User: What is the target, and where does the binder sit on it?

Model: It is the flagellar protein FliT from Jeotgalibaca. The binder, a nanobody, is modelled against a mostly helical surface with a hydrophobic middle and polar edges.

User: The target sequence is MDERIIRIKEMQKMTANWDGSAAQAQEVISHLKPLVVYLSTMEAVPYSPEEALLLQAIITKQQEMIAVLKVAKAEVATEMRAMNKKEALVKNYLYPRKQPTFVNHHL
The starting nanobody is QVQLVESGGGLVQAGGSLRLSCAASGINIFFFTLAWYRQDPGKQRALVARITPLGSTDYDDSVKGRFTISRDNAKNTVHLQMNSLKPEDTAVYYCNAENELLEVDYWGQGTQVTVSS

Modelled complex:
Amino acid sequence: MDERIIRIKEMQKMTANWDGSAAQAQEVISHLKPLVVYLSTMEAVPYSPEEALLLQAIITKQQEMIAVLKVAKAEVATEMRAMNKKEALVKNYLYPRKQPTFVNHHL
Amino acid sequence: QVQLVESGGGLVQAGGSLRLSCAASGINIFFFTLAWYRQDPGKQRALVARITPLGSTDYDDSVKGRFTISRDNAKNTVHLQMNSLKPEDTAVYYCNAENELLEVDYWGQGTQVTVSS
């Protein structure tokens, strides 16, 4: 049994079962990485027409998953910056223009 | 051990042609986005041409219509056909292979292209 086509079909199944979410995309990508490493470290033996079609479908889905992850990461980064700005504004309100001091010292 | 080895550079007169080749070893390029970058003295590397695993290409505006990137997955190589060369094309050209999923980025050592007027 050709182990290479079995691994490619396993990859295709993983990508085809993706629900479109960023959370599942991150999970699927973590399982894809070792399989992509395996295939990428093999000798450069030409893929069969069947293998090439499956791999093209896998790559297309991989690109879609990465795009969803990039959007999700950008949204989290934006929320973190907004939280940090709010924290800085509260800090400036409570402790205007002074180096950190013990809070109880000023009470 | 991953290696990218460029060849095909050299000295050519303006209006001439060169074909750059990049041979990969230690990886199968099938999953990789392949690119050619150029570096002028004292500057950062700049994208010249890129080809995705699915064959989609992208070119810097200054080389469109003159340069063609191609990949040969069976031979594990990428090429840059450089036509109608200008003195402004003089630079060191680097082969690049990257895979976003694996978060890896491989570079060759570069090949000098010199276009004399």
How do they meet?

Model: Numbering is sequential along each chain, without an antibody scheme. The nanobody's CDR1 loop covers target residues from V36 to I59, CDR2 touches Q56 and I59, and CDR3 reaches from I29 across to K70. All structures and outcomes here are computed, with no laboratory measurement behind them. Each trial is compared with the incumbent, the best design so far.

User: What does F30M do in CDR1?

Model: It ranks worse. The binder's F30 lies against the target's Y47, L55 and I59, and with methionine there is no reliable pose. A flat ring probably suits this hydrophobic patch better than a flexible chain.

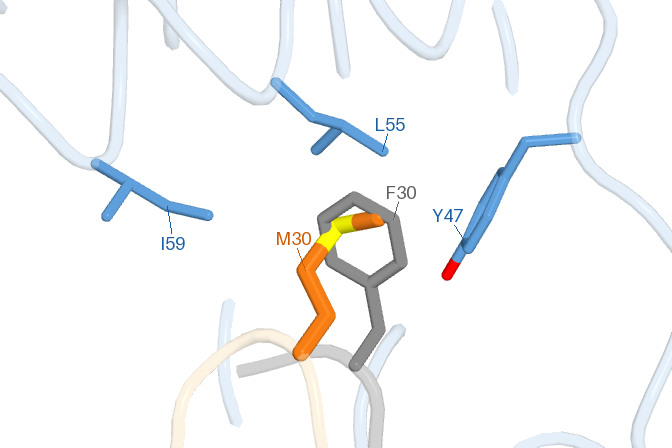
F30M beside target Y47, L55 and I59, with the old side chain gray, the new one orange and target residues blue. Dashes in these pictures mark polar contacts in a single prediction; only those that persist from model to model count as bonds in the text.

User: And I27E, in the same loop?

Model: This ranks better and becomes the incumbent. I27 only grazes the target's S40, whereas glutamate rests against it. The binder's neighbouring N28 gains hydrogen bonds to the backbone of target L39 and S40, and contact with A44. A polar residue may help the loop settle at this edge.

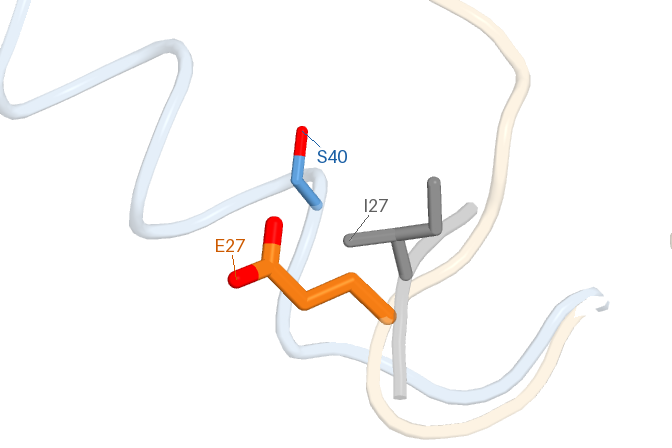
I27E beside target S40.

User: How about E27S, L54Y and L102V together?

Model: The combination ranks far worse. In the incumbent, E27 meets target S40, L54 in CDR2 meets Q56 and I59, and L102 in CDR3 meets K33, V36 and V37. The variant cannot be placed with confidence. Tyrosine may crowd its site or valine fall short, but the effects are inseparable.

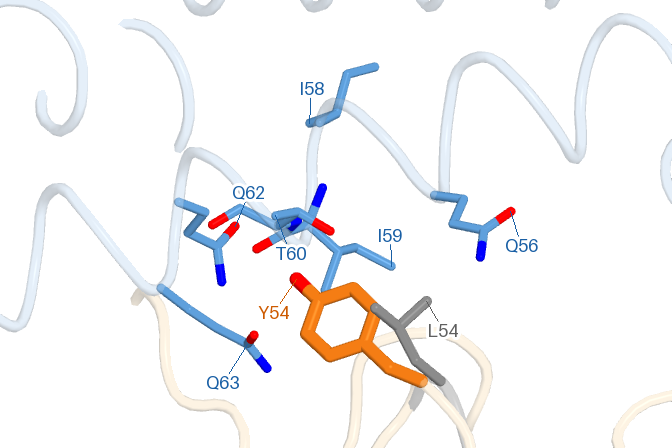
L54Y overlaid on the earlier pose, near target Q56, I59 and T60.

User: What about E27L, N28D and E100F?

Model: They rank far worse, with no dependable pose. Leucine removes the polar group beside target S40. Aspartate cannot donate hydrogen bonds to the target backbone as N28's amide can. Phenylalanine might preserve E100's contact with target I66, but not its salt bridge to K70. Any of these could matter.

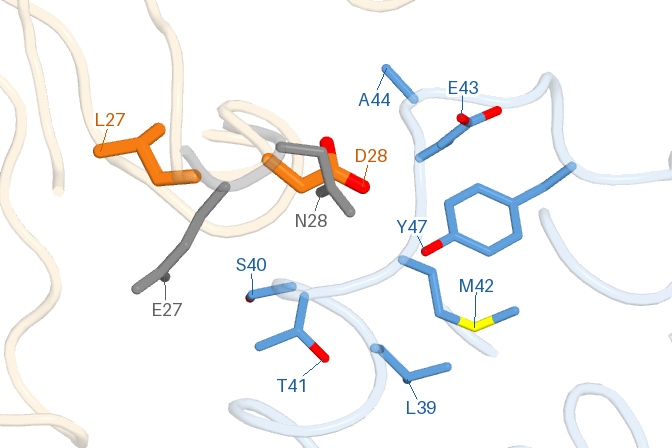
N28D and E27L overlaid on the earlier pose, near target L39, S40 and A44.

User: How does L102E fare?

Model: It ranks far worse. Leucine covers the target's K33, V36 and V37, while the glutamate touches I66 in a different pose. Despite the nearby lysine, the original spot seems to favor hydrophobic packing over charge.

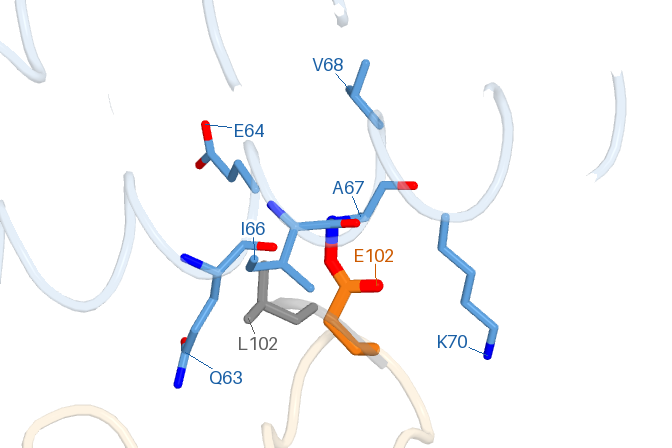
L102E near target Q63, I66 and K70, with the old binder overlaid on the new pose.

User: What happens with N28S, F30Y and G55N?

Model: This set ranks better, and all three substitutions carry forward. S28 keeps the backbone-to-backbone hydrogen bond and packing with target S40, but gives up asparagine's other bonds and its contact with A44. Y30 keeps a ring against target Y47 and L55. Position 55 in CDR2 has no lasting contact either way, and the binder's L102 loses V37. These contacts do not explain the gain, and no single substitution can be credited.

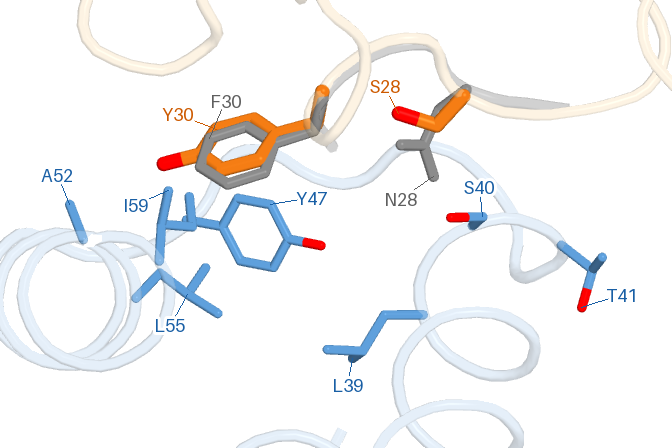
N28S and F30Y near target S40, Y47 and L55.

User: What does L101F do in CDR3?

Model: The design ranks far worse. L101 nestles among the target's I29, L32, K33, V36 and Q62, and with phenylalanine the pose becomes uncertain. Both residues are hydrophobic, so shape is the likely problem.

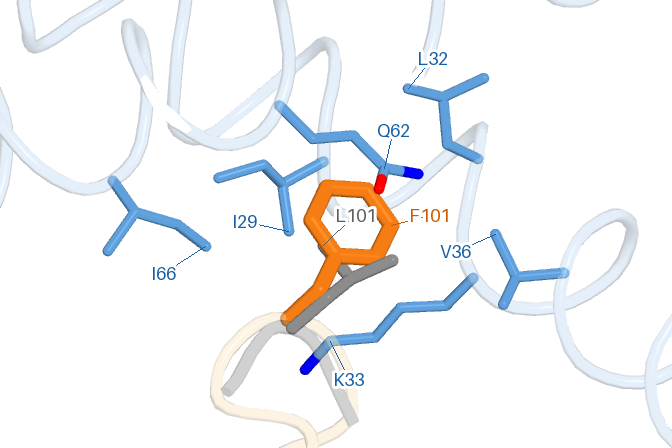
L101F among target I29, L32, K33, V36 and Q62.

User: And L102Q next door?

Model: It ranks far worse. The incumbent's leucine rests on target K33 and V36, while glutamine yields no trustworthy placement. Even an uncharged polar tip seems a poor match for this surface.

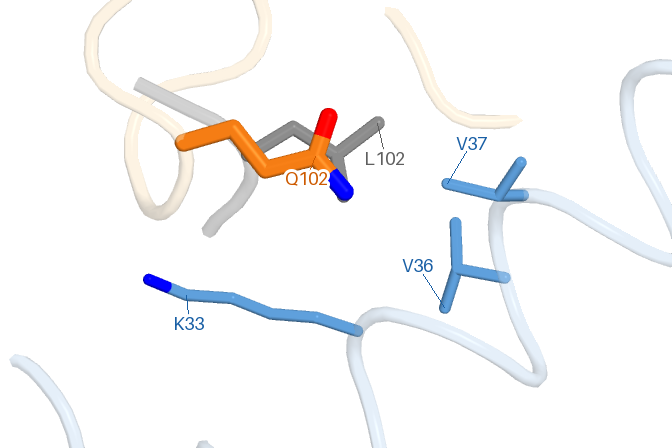
L102Q overlaid on the earlier pose, beside target K33, V36 and V37.

User: How do E27R, L101I and E103K fare?

Model: Together they rank far worse. At position 27, arginine keeps target S40 but loses T41. I101 trades target L32 for I66, and K103 in CDR3 loses glutamate's faint contact with K33. The binder's L102 also leaves K33, while Y30 gains I59. Isoleucine's different branching or added positive charge near the target's lysine could contribute.

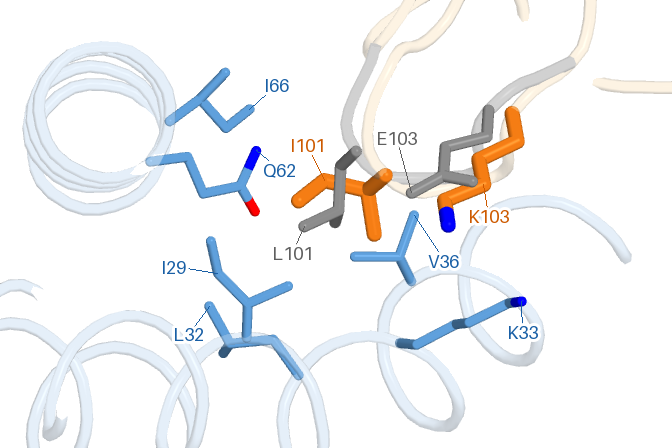
L101I and E103K near target L32, K33 and I66.

User: What about S28V alone?

Model: That ranks far worse. S28 sits against target S40, their backbones hydrogen-bonded, and valine leaves the pose unresolved. Its branched, nonpolar side chain may disturb a close approach that both serine and asparagine allow.

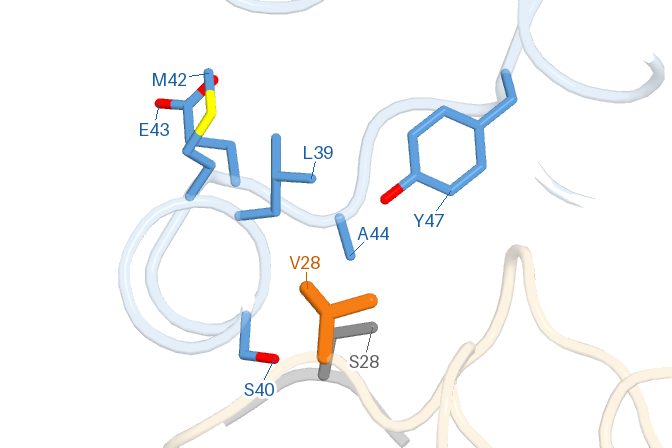
S28V near target L39, S40 and A44.

User: And S28D, Y30F and F31H, all in CDR1?

Model: This trial ranks far worse and gives no convincing pose. Aspartate adds charge where S28 meets target S40, and Y30F removes a hydroxyl from the ring on Y47 and L55. Histidine puts polarity where F31 covers the target's hydrophobic V36, L39, L55 and I59. Phenylalanine at 30 is tolerated in earlier incumbents, so the other two are likelier causes.

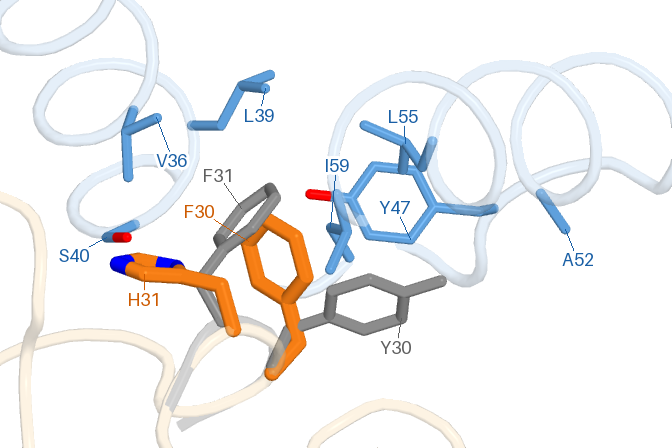
Y30F and F31H overlaid on the earlier pose, near target V36, Y47, L55 and I59.

User: What comes of S28N, P53Y and L54Y?

Model: They rank far worse, with no reliable placement. S28N restores the starting residue beside target S40. In CDR2, P53 touches target I59 and L54 touches Q56 and I59, so two tyrosines may be too bulky against that helix. Losing proline could also reshape the loop.

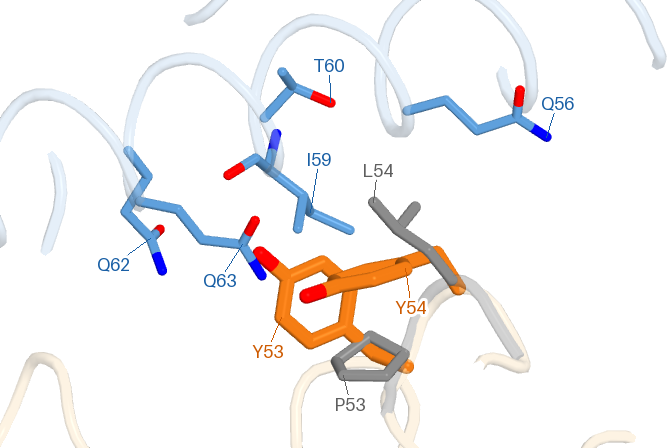
L54Y and P53Y overlaid on the earlier pose, near target Q56, I59 and Q63.

User: What about T57I in CDR2, with E98D and D105E in CDR3?

Model: The variant ranks better and takes over as incumbent. None of these positions contacts the target consistently, before or after. The binder's L102 regains target V37, while E27 loses S40 and keeps T41. An indirect effect on loop shape is possible, but the contacts leave the cause open.

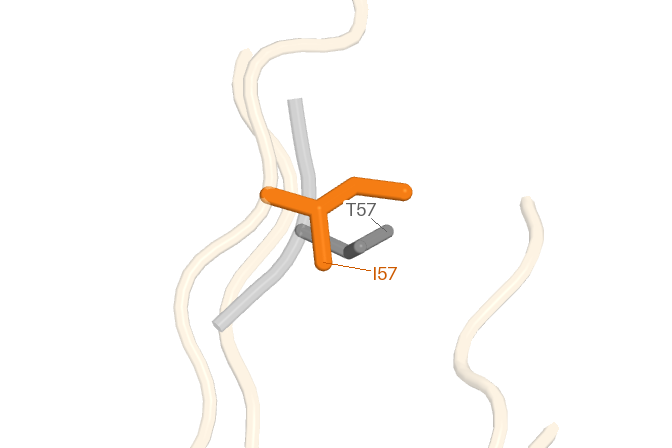
T57I, with no target residue close enough to be drawn.

User: How does E27A do with F31M and L101F?

Model: It ranks far worse, and the pose is uncertain. Alanine shortens the side chain touching target T41, and methionine replaces F31's ring on V36, L39, L55 and I59. L101F, in the pocket by target I29 and L32, is damaging alone in an earlier trial and may be enough to explain this.

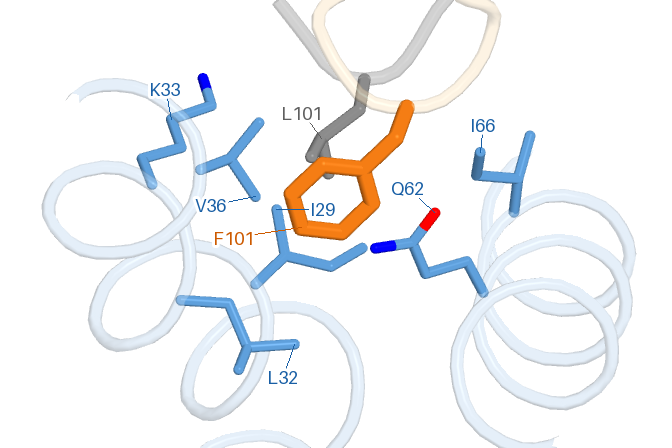
L101F near target I29, L32, V36 and Q62.

User: And Y30F, L54Y and L101I?

Model: These rank far worse, with no credible pose. F30 would keep a ring for target Y47 and L55, but tyrosine enlarges the residue on Q56, I59 and T60, and isoleucine rebranches the one by L32 and V36. L54Y and L101I both recur in losing combinations, though neither is tested alone.

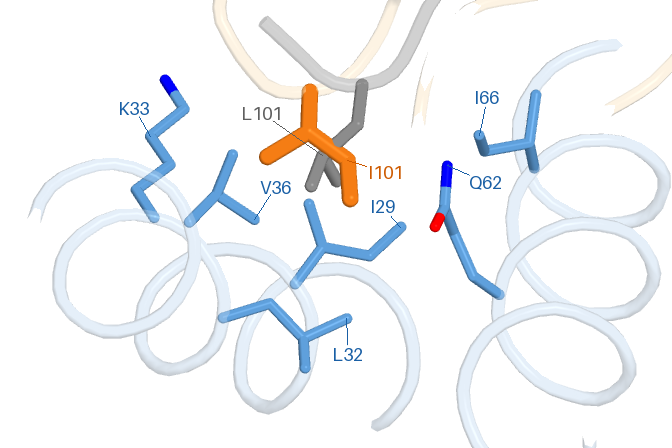
L101I near target L32, V36 and I66.

User: What does L102Y do?

Model: It ranks far worse. Leucine lies over target K33, V36 and V37, and tyrosine gives no dependable pose. Taken with glutamate and glutamine, this suggests the site prefers a nonpolar side chain of moderate size.

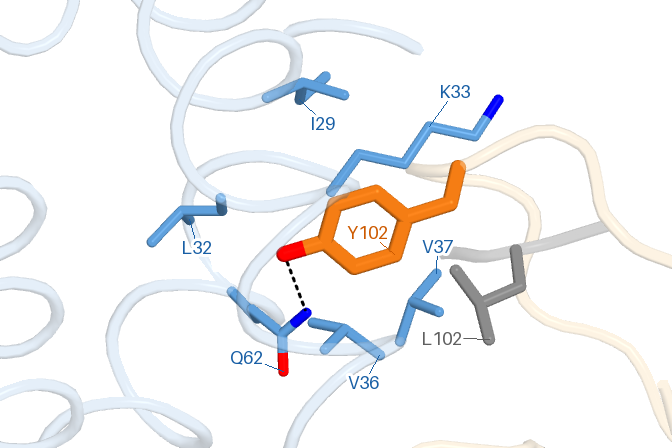
L102Y near target K33, V36 and V37.

User: Which design comes out best?

Model: The incumbent carrying I27E, N28S, F30Y, G55N, T57I, E98D and D105E ranks far better than the start, with a confidently predicted interface.
Its sequence is QVQLVESGGGLVQAGGSLRLSCAASGESIYFFTLAWYRQDPGKQRALVARITPLNSIDYDDSVKGRFTISRDNAKNTVHLQMNSLKPEDTAVYYCNADNELLEVEYWGQGTQVTVSS

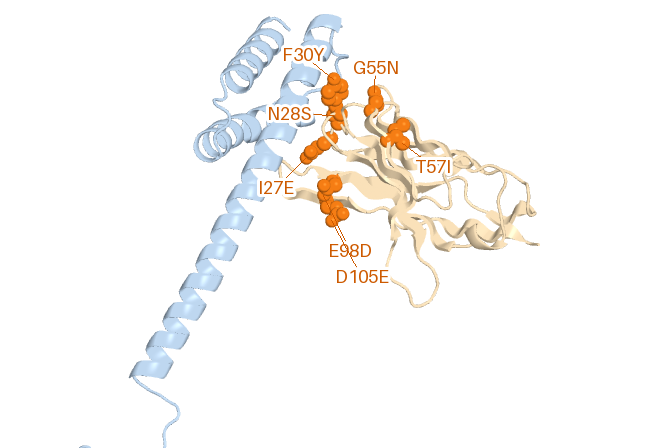
The final complex, with the target pale blue, the binder pale orange and side chains that differ from the start as orange spheres.

User: What does this target want from a binder?

Model: The predictions favor leucines at binder positions 101 and 102, over the target helix from I29 to V37, and an aromatic ring at 30 against Y47 and L55. At the polar edge they favor glutamate at 27, and serine or asparagine at 28 with its backbone bonded to target S40.

The best design also keeps F31 on the hydrophobic middle, P53 and L54 on target I59, and E100 paired with K70, though these are only ever changed in combinations.

The predictions argue against methionine at 30, valine at 28, phenylalanine at 101, and polar or bulky replacements at 102. Less certainly, they disfavor aspartate at 28, tyrosine at 54 and isoleucine at 101.